# Substitutions in a nanobody against 4-oxalocrotonate tautomerase

The target is 4-oxalocrotonate tautomerase from Burkholderiales: MPLTRISAPRHLPHAKVKALADAAQEALVSTCNVPPNDLFQLLARFDAEEMILDPTFGGVRRSLDACIVEITFLQGRTDEQKRQLYKQLTARAVEAGFRPDDVMIALVENSRMDWSLGHGVAYADHVQSSKQAES

The starting nanobody, numbered sequentially along its chain: QVQLVESGGGLVQAGGSLRLSCAASGYTDSIPYHGWFRQAPGKEREGVAAMYPEDGATLYADSVKGRFTISRDKGKNTVYLQMDSLKPEDTATYYCAAISYSSRGILSLHWGQGTQVTVSS

Backbone model:
């Protein structure tokens, strides 16, 4: 159940930002056992004055074309799955014309209790409630 | 507060050269990034060149590689854009940008007011 948020400079072509979103989804599917039809993405565009990223932190040379890919998903992935996610997402972004230094990825892991998919119900309660109703 | 003032724009014939300057005042503790951007009428602002003063690394848009050079005079707090082999499609308002990093760790993005470059065919 990943939620992917992409923050991108407004001056980037829409198709390029969409390709980054596609890269993120394809990497999640190939490295993190995400079903292909499990897709939740927000693409936000920022004017230059509203997207201020440290240009050199961590030894990375970010241009003003740099984007942030933030992914919230359920806990349980291994460190190696995360390493492969970063590698594959970045490689696919480079194929779409991004510099690797301009792709920043952050993960937020949580539990089923930290999601409500709608209707005010905790995601953790969907399965337990169904089992209780059947038993 | 850092202020940036561009100069050196003007009218030039295709194939000619211009050198833009960006003078910084109100200098803070450090400036880890300098950049040049341009905006043609009806288009979004686009990056042209960038420089990272700590190690002198530079970046260029593909459309200007080999023709434009960013440089810096640290002693004069001035960043330059040397523009050679100019084309009509280089016509735009050119803006310099800087990211400053204060002693309190606050990052700020600063823009100049722009200088017009017009390249006639």
């Amino acid at each position: 159940m990943p939620l992917t948020r992409i923050s991108a400079p407004r001056h980037l072509p829409h198709a390029k930002v969409k390709a980054l979103a596609d890269a993120a989804q394809e990497a999640l599917v190939s490295t993190c056992n995400v079903p292909p039809n499990d897709l939740f993405q927000l693409l936000a565009r920022f004017d230059a004055e509203e997207m201020i990223l440290d240009p050199t932190f961590g030894g990375v040379r970010r241009s003003l074309d740099a984007c942030i890919v933030e992914i919230t998903f359920l806990q349980g992935r291994t460190d190696e799955q995360k390493r492969q996610l970063y590698k594959q997402l970045t490689a696919r972004a480079v194929e779409a014309g991004f510099r690797p230094d301009d792709v920043m990825i952050a993960l937020v892991e949580n539990s089923r209790m930290d999601w409500s998919l709608g209707h005010g119900v905790a995601y953790a309660d969907h399965v337990q409630s169904s089992k209780q109703a059947e038993s | 507060q850092v202020q940036l003032v561009e100069s050196g724009g003007g009218l030039v014939q295709a194939g000619g050269s211009l050198r833009l300057s960006c003078a910084a005042s109100g200098y803070t503790d450090s400036i880890p990034y300098h950049g040049w951007f341009r905006q043609a009428p009806g288009k979004e602002r686009e990056g042209v060149a960038a420089m990272y003063p700590e190690d002198g690394a530079t970046l260029y848009a593909d459309s200007v590689k080999g023709r434009f050079t960013i440089s810096r005079d640290k002693g004069k707090n001035t960043v330059y854009l040397q523009m050679d082999s100019l084309k009509p499609e280089d016509t735009a308002t050119y803006y310099c940008a800087a990211i400053s990093y204060s002693s309190r760790g606050i990052l700020s993005l600063h823009w100049g007011q722009g200088t017009q470059v017009t390249v006639s065919s």

All structures and binding outcomes here are computed predictions, not measurements.

Trial 1. Leu59 to Ile, in the binder's CDR2, is superior to the starting design by the score. Leucine touches target Ser63 and Arg99, whereas isoleucine keeps only Arg99, and binder Leu109 loses target Ile52. These losses do not explain the gain. The variant becomes the template, the best design so far, on which further substitutions are made.

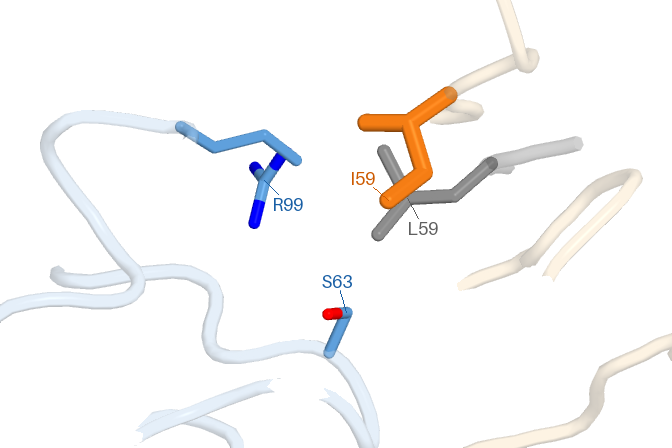
Leu59 to Ile, with the old side chain in gray, the new one in orange, and target Ser63 and Arg99 in blue. The close-ups each come from a single predicted structure, whose polar contacts are dashed; the description keeps to bonds found in a majority of the models.

Trial 2. Pro32 to Arg in CDR1, with Leu109 to Gly in CDR3, is far inferior by the score. In the template, Pro32 rests on target Pro55, and Leu109 on target Ala48 and Leu64. The variant cannot be placed reliably. Either substitution could remove useful nonpolar packing, and their effects are not separated.

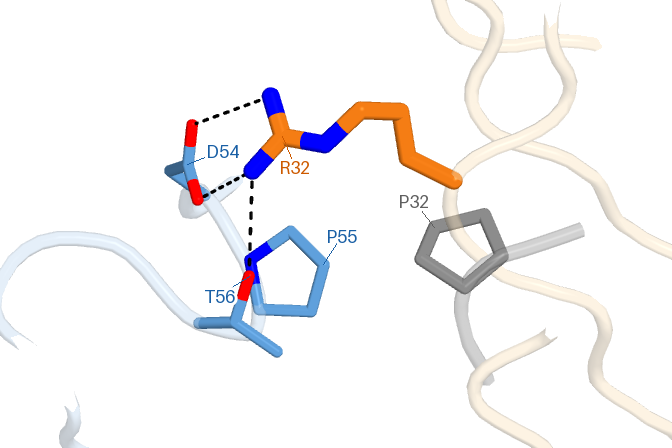
Pro32 to Arg, beside target Asp54, Pro55 and Thr56.

Trial 3. Changing Leu107 to Phe in CDR3 gives a far inferior score. Leucine lies against target Ile52 and Asp54, and with phenylalanine no dependable binding arrangement emerges. Both side chains are hydrophobic, so the ring's size or shape may be the difficulty.

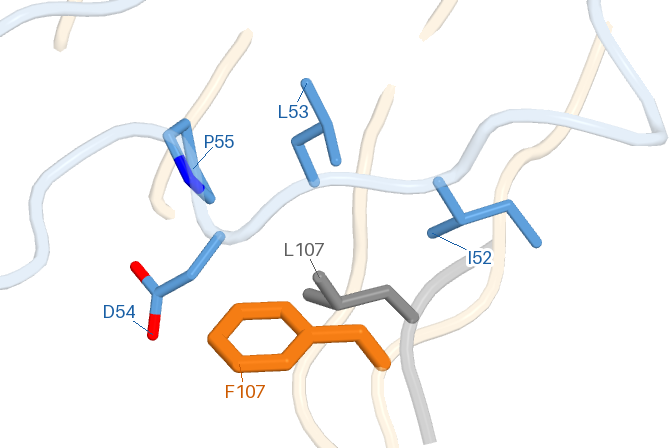
Leu107 to Phe, with target Ile52, Leu53, Asp54 and Pro55.

Trial 4. Ile99 to Asn, in CDR3, is inferior by the score. Isoleucine contacts target Pro55 and Leu64, while asparagine only grazes Pro55. Binder Tyr101 gains a hydrogen bond to target Asp54, which apparently does not make up for the lost hydrophobic contact.

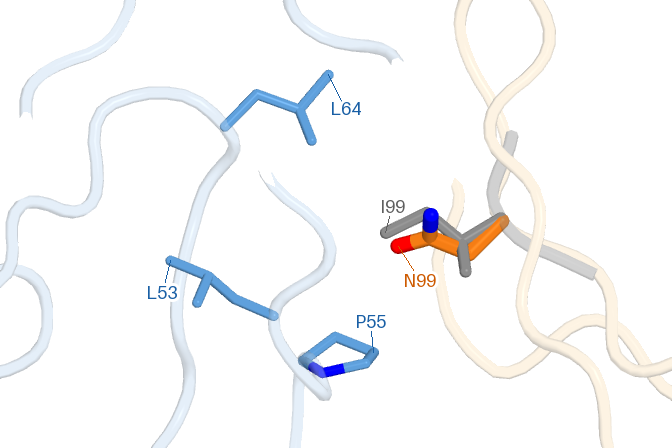
Ile99 to Asn, near target Leu53, Pro55 and Leu64.

Trial 5. Together, Ile59 to Asp in CDR2 and Ile99 to Met in CDR3 are inferior to the template. Asp59 stays against target Arg99 and adds a salt bridge to it. Binder Glu44 gains contact with target His11, and binder Tyr101 a hydrogen bond to target Asp54. Met99 keeps target Pro55 but, like asparagine, misses Leu64. That shared loss may matter, although Asp59 could also carry a cost.

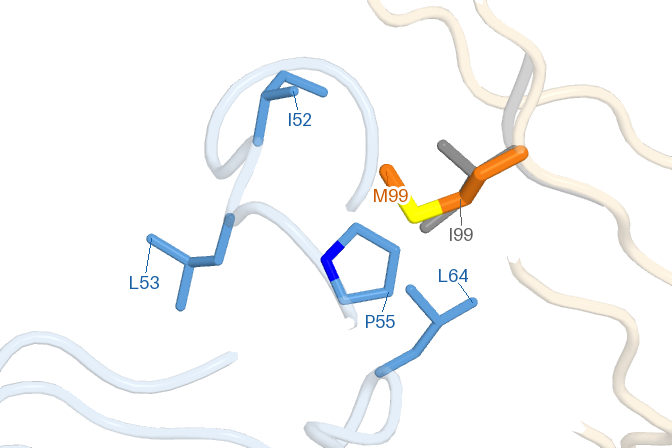
Ile99 to Met, among target Ile52, Leu53, Pro55 and Leu64.

Trial 6. By the score, Tyr52 to Leu in CDR2 is far inferior. The tyrosine leans on target Arg61 and hydrogen bonds to the backbone of target Arg62. The variant's placement is uncertain, plausibly because leucine offers neither a flat ring nor a hydrogen-bonding side chain.

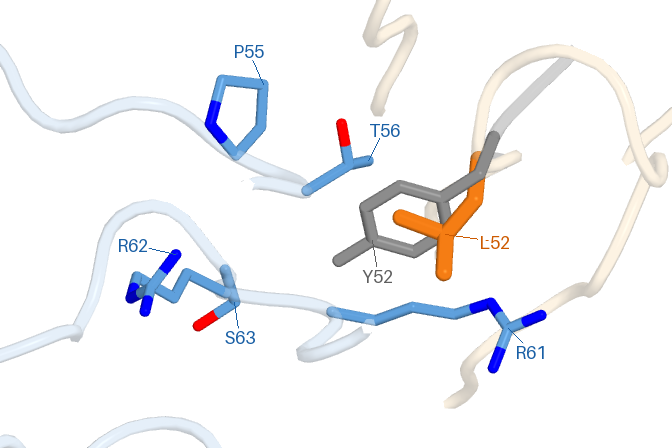
Tyr52 to Leu, overlaid on the template's pose, with target Pro55, Arg61 and Arg62.

Trial 7. Ala57 to Asp, in CDR2, proves far inferior by the score. Alanine touches target Arg61, so an acid might seem a natural partner, yet no convincing complex is predicted. Binder Asp55 already pairs with that arginine in the starting design, and a second carboxylate nearby may crowd or repel the first.

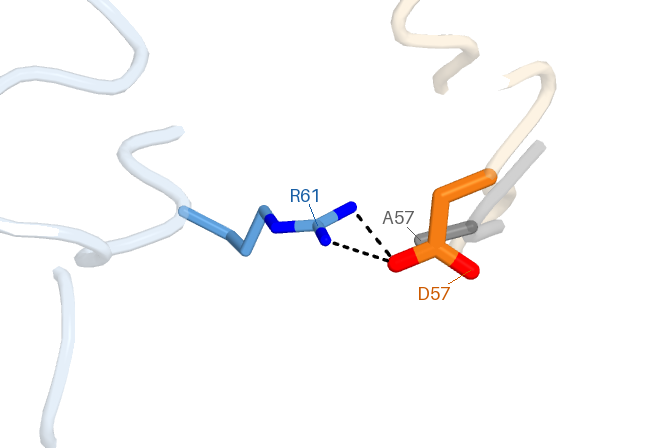
Ala57 to Asp, next to target Arg61.

Trial 8. With Tyr52 to Lys in CDR2, the design is far inferior by the score. Tyrosine's contacts with target Arg61 and Arg62 give way to a complex too uncertain to interpret. Like leucine, lysine lacks an aromatic ring, and its positive charge probably sits poorly beside two arginines.

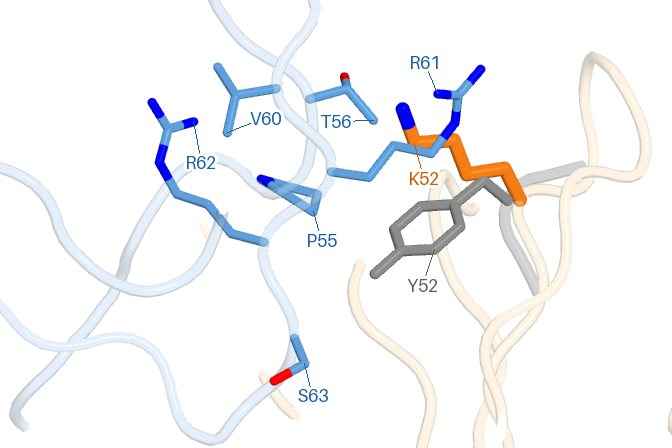
Tyr52 to Lys, overlaid on the template's pose, with target Pro55, Arg61 and Arg62.

Trial 9. Tyr52 to Trp with Ala57 to Gly, both in CDR2, is superior by the score. Tryptophan keeps the hydrogen bond to the target's Arg62 backbone and adds one to the Pro55 backbone. Its packing covers target Pro55, Arg61, Arg62 and Ser63, where tyrosine's covers only Arg61. Gly57 retains little of alanine's contact with Arg61. The broader ring may supply the gain and glycine may give it room, but this trial does not separate them. Both enter the template.

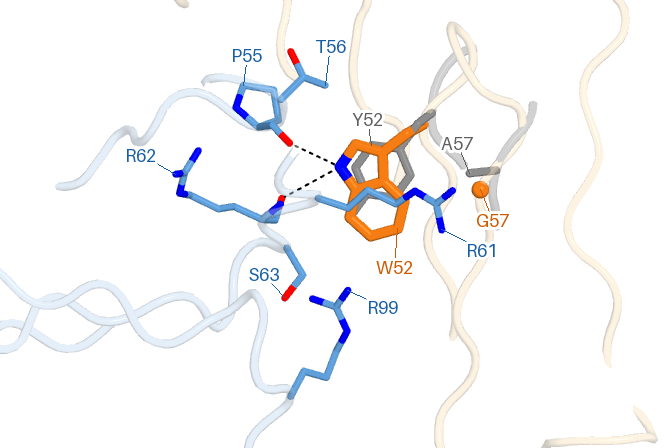
Tyr52 to Trp and Ala57 to Gly, with target Pro55, Arg61, Arg62 and Ser63.

Trial 10. Combining Gly57 to Tyr in CDR2 with Leu109 to Phe in CDR3 gives an inferior score. Tyr57 restores packing against target Arg61, Phe109 adds target Glu49 to Ala48 and Leu64, and binder Tyr33 gains a hydrogen bond to the Leu64 backbone. However, binder Trp52 loses its hydrogen bond to target Arg62, binder Leu107 leaves target Pro55, and binder Trp111 leaves target Ala48. The extra bulk at one or both positions may displace existing contacts.

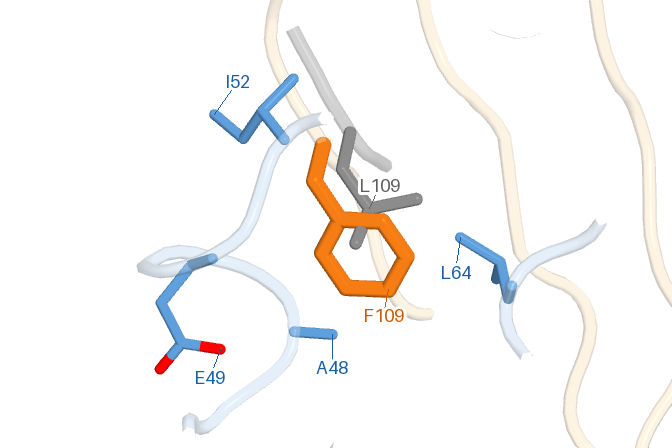
Leu109 to Phe, near target Ala48, Glu49, Ile52 and Leu64.

Trial 11. Tyr33 to His, in CDR1, is far inferior by the score. Tyrosine spans target Pro55, Ser63 and Leu64. Histidine misses Ser63, and binder Leu107 comes away from Pro55. The smaller, more polar ring probably fills this site less well.

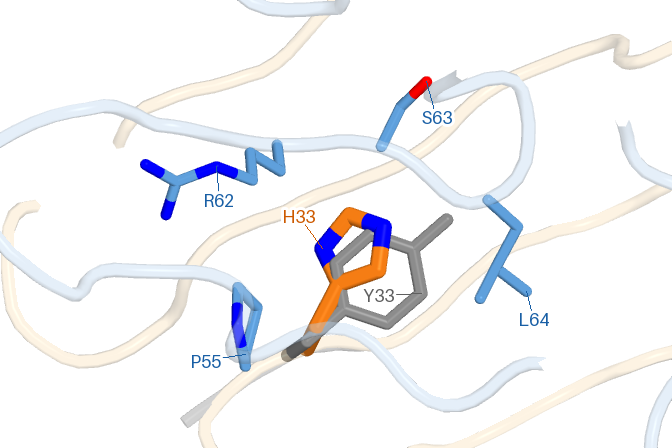
Tyr33 to His, with target Pro55, Ser63 and Leu64.

Trial 12. The pair Tyr33 to Leu in CDR1 and Leu109 to Met in CDR3 is far inferior to the template. Each keeps its predecessor's target partners: Pro55, Ser63 and Leu64 for Leu33, and Ala48 and Leu64 for Met109. Framework Trp111 loses target Leu64, which hardly explains so large a drop. A need for tyrosine at position 33 would fit trial 11, but Met109 may contribute.

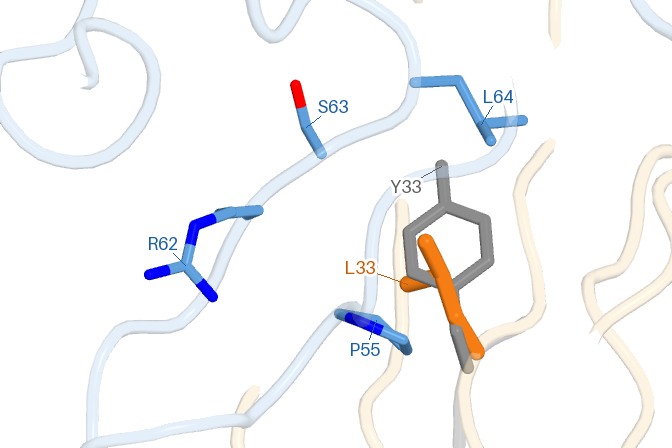
Tyr33 to Leu, beside target Pro55, Ser63 and Leu64.

Trial 13. Pro32 to Leu, in CDR1, leaves the score essentially unchanged. Both residues touch target Pro55, suggesting that another nonpolar side chain can serve in place of proline's ring. The template keeps Pro32.

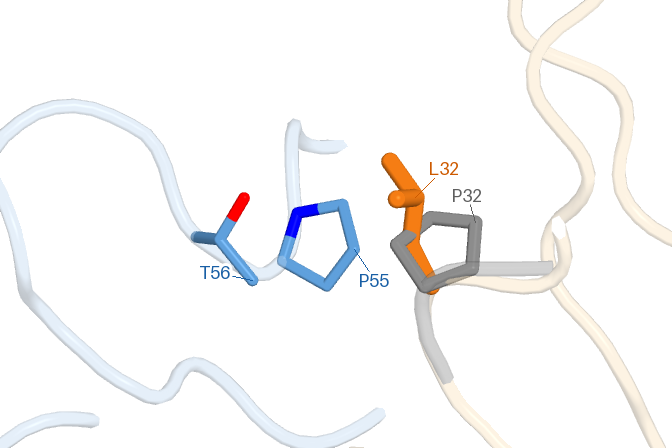
Pro32 to Leu, near target Pro55 and Thr56.

Trial 14. Returning Trp52 to Tyr in CDR2, with Gly57 retained, is far inferior by the score. Tyrosine touches target Thr56 and Arg61 and keeps the Arg62 backbone hydrogen bond. It gives up the bond to Pro55 and the packing against Pro55, Arg62 and Ser63, and binder Tyr33 also loses target Ser63. This isolates the value of tryptophan, at least alongside Gly57.

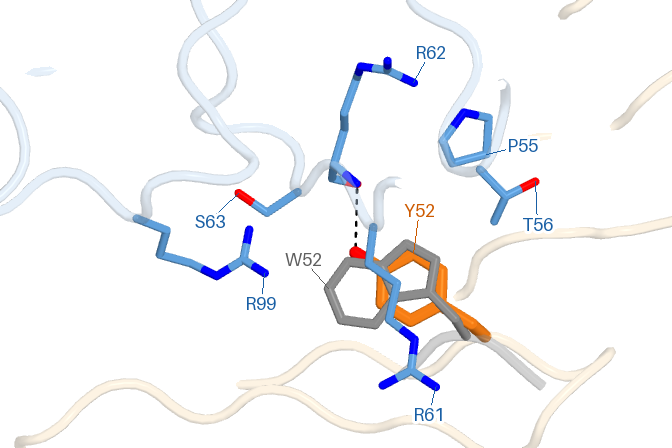
Trp52 to Tyr, with target Pro55, Thr56, Arg61, Arg62 and Ser63.

Trial 15. Tyr101 to Lys, in CDR3, is superior by the score. Tyrosine only brushes target Asp54, whereas lysine forms a salt bridge with it, and binder Leu109 gains contact with target Glu49. A flexible, positively charged side chain likely suits this acidic loop residue better. Lys101 joins the template.

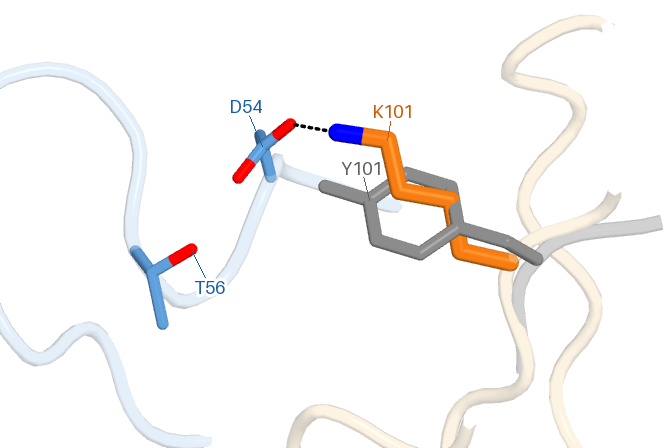
Tyr101 to Lys, beside target Asp54 and Thr56.

Trial 16. Trp52 to Tyr in CDR2, now in the presence of Lys101, is again far inferior by the score. Tyrosine holds on to target Arg61 and Arg62 but loses Pro55 and Ser63, and binder Leu109 loses target Glu49. Lys101 does not appear to compensate for the missing tryptophan.

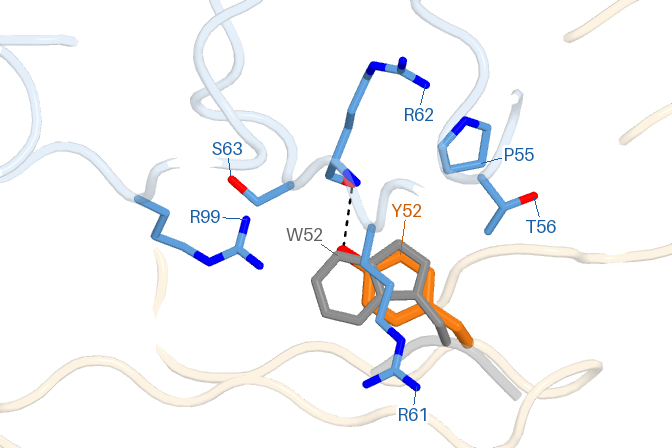
Trp52 to Tyr, near target Pro55, Arg61, Arg62 and Ser63.

The best design overall comes from trial 15 and is far superior to the start by the score. It carries Tyr52 to Trp, Ala57 to Gly, Leu59 to Ile and Tyr101 to Lys, and its interface is predicted with confidence.

Final sequence: QVQLVESGGGLVQAGGSLRLSCAASGYTDSIPYHGWFRQAPGKEREGVAAMWPEDGGTIYADSVKGRFTISRDKGKNTVYLQMDSLKPEDTATYYCAAISKSSRGILSLHWGQGTQVTVSS

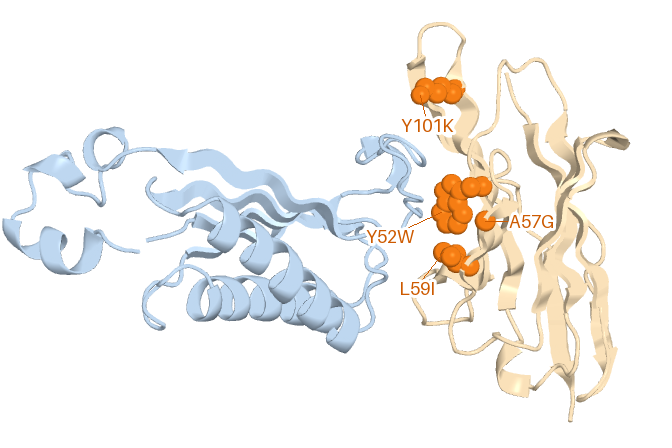
The final complex, with the target in pale blue, the binder in pale orange, and side chains that differ from the start as orange spheres.

The predictions favor a binder that covers target loop residues Pro55 and Leu64 with aromatic and aliphatic side chains. The clearest preferences are binder Trp52, which combines broad packing with hydrogen bonds to the target backbone, and binder Tyr33, which spans Pro55, Ser63 and Leu64. In CDR3, Ile99 covers the same proline and leucine, Leu107 meets target Ile52 and Asp54, and Leu109 extends to the target helix at Ala48 and Glu49. Framework Phe37 and Trp111 also rest on Leu64.

Around this core, the modelled interface pairs binder Lys101 with target Asp54 and binder Asp55 with target Arg61. Isoleucine is favored over leucine at binder position 59, glycine at 57 works alongside Trp52, and position 32 accepts proline or leucine. The predictions disfavor smaller residues at binder positions 33 and 52, phenylalanine at 107, asparagine at 99 and aspartate at 57. They also caution against adding bulk or charge simply to gain contacts, since the variants that do so at the expense of existing ones come out inferior.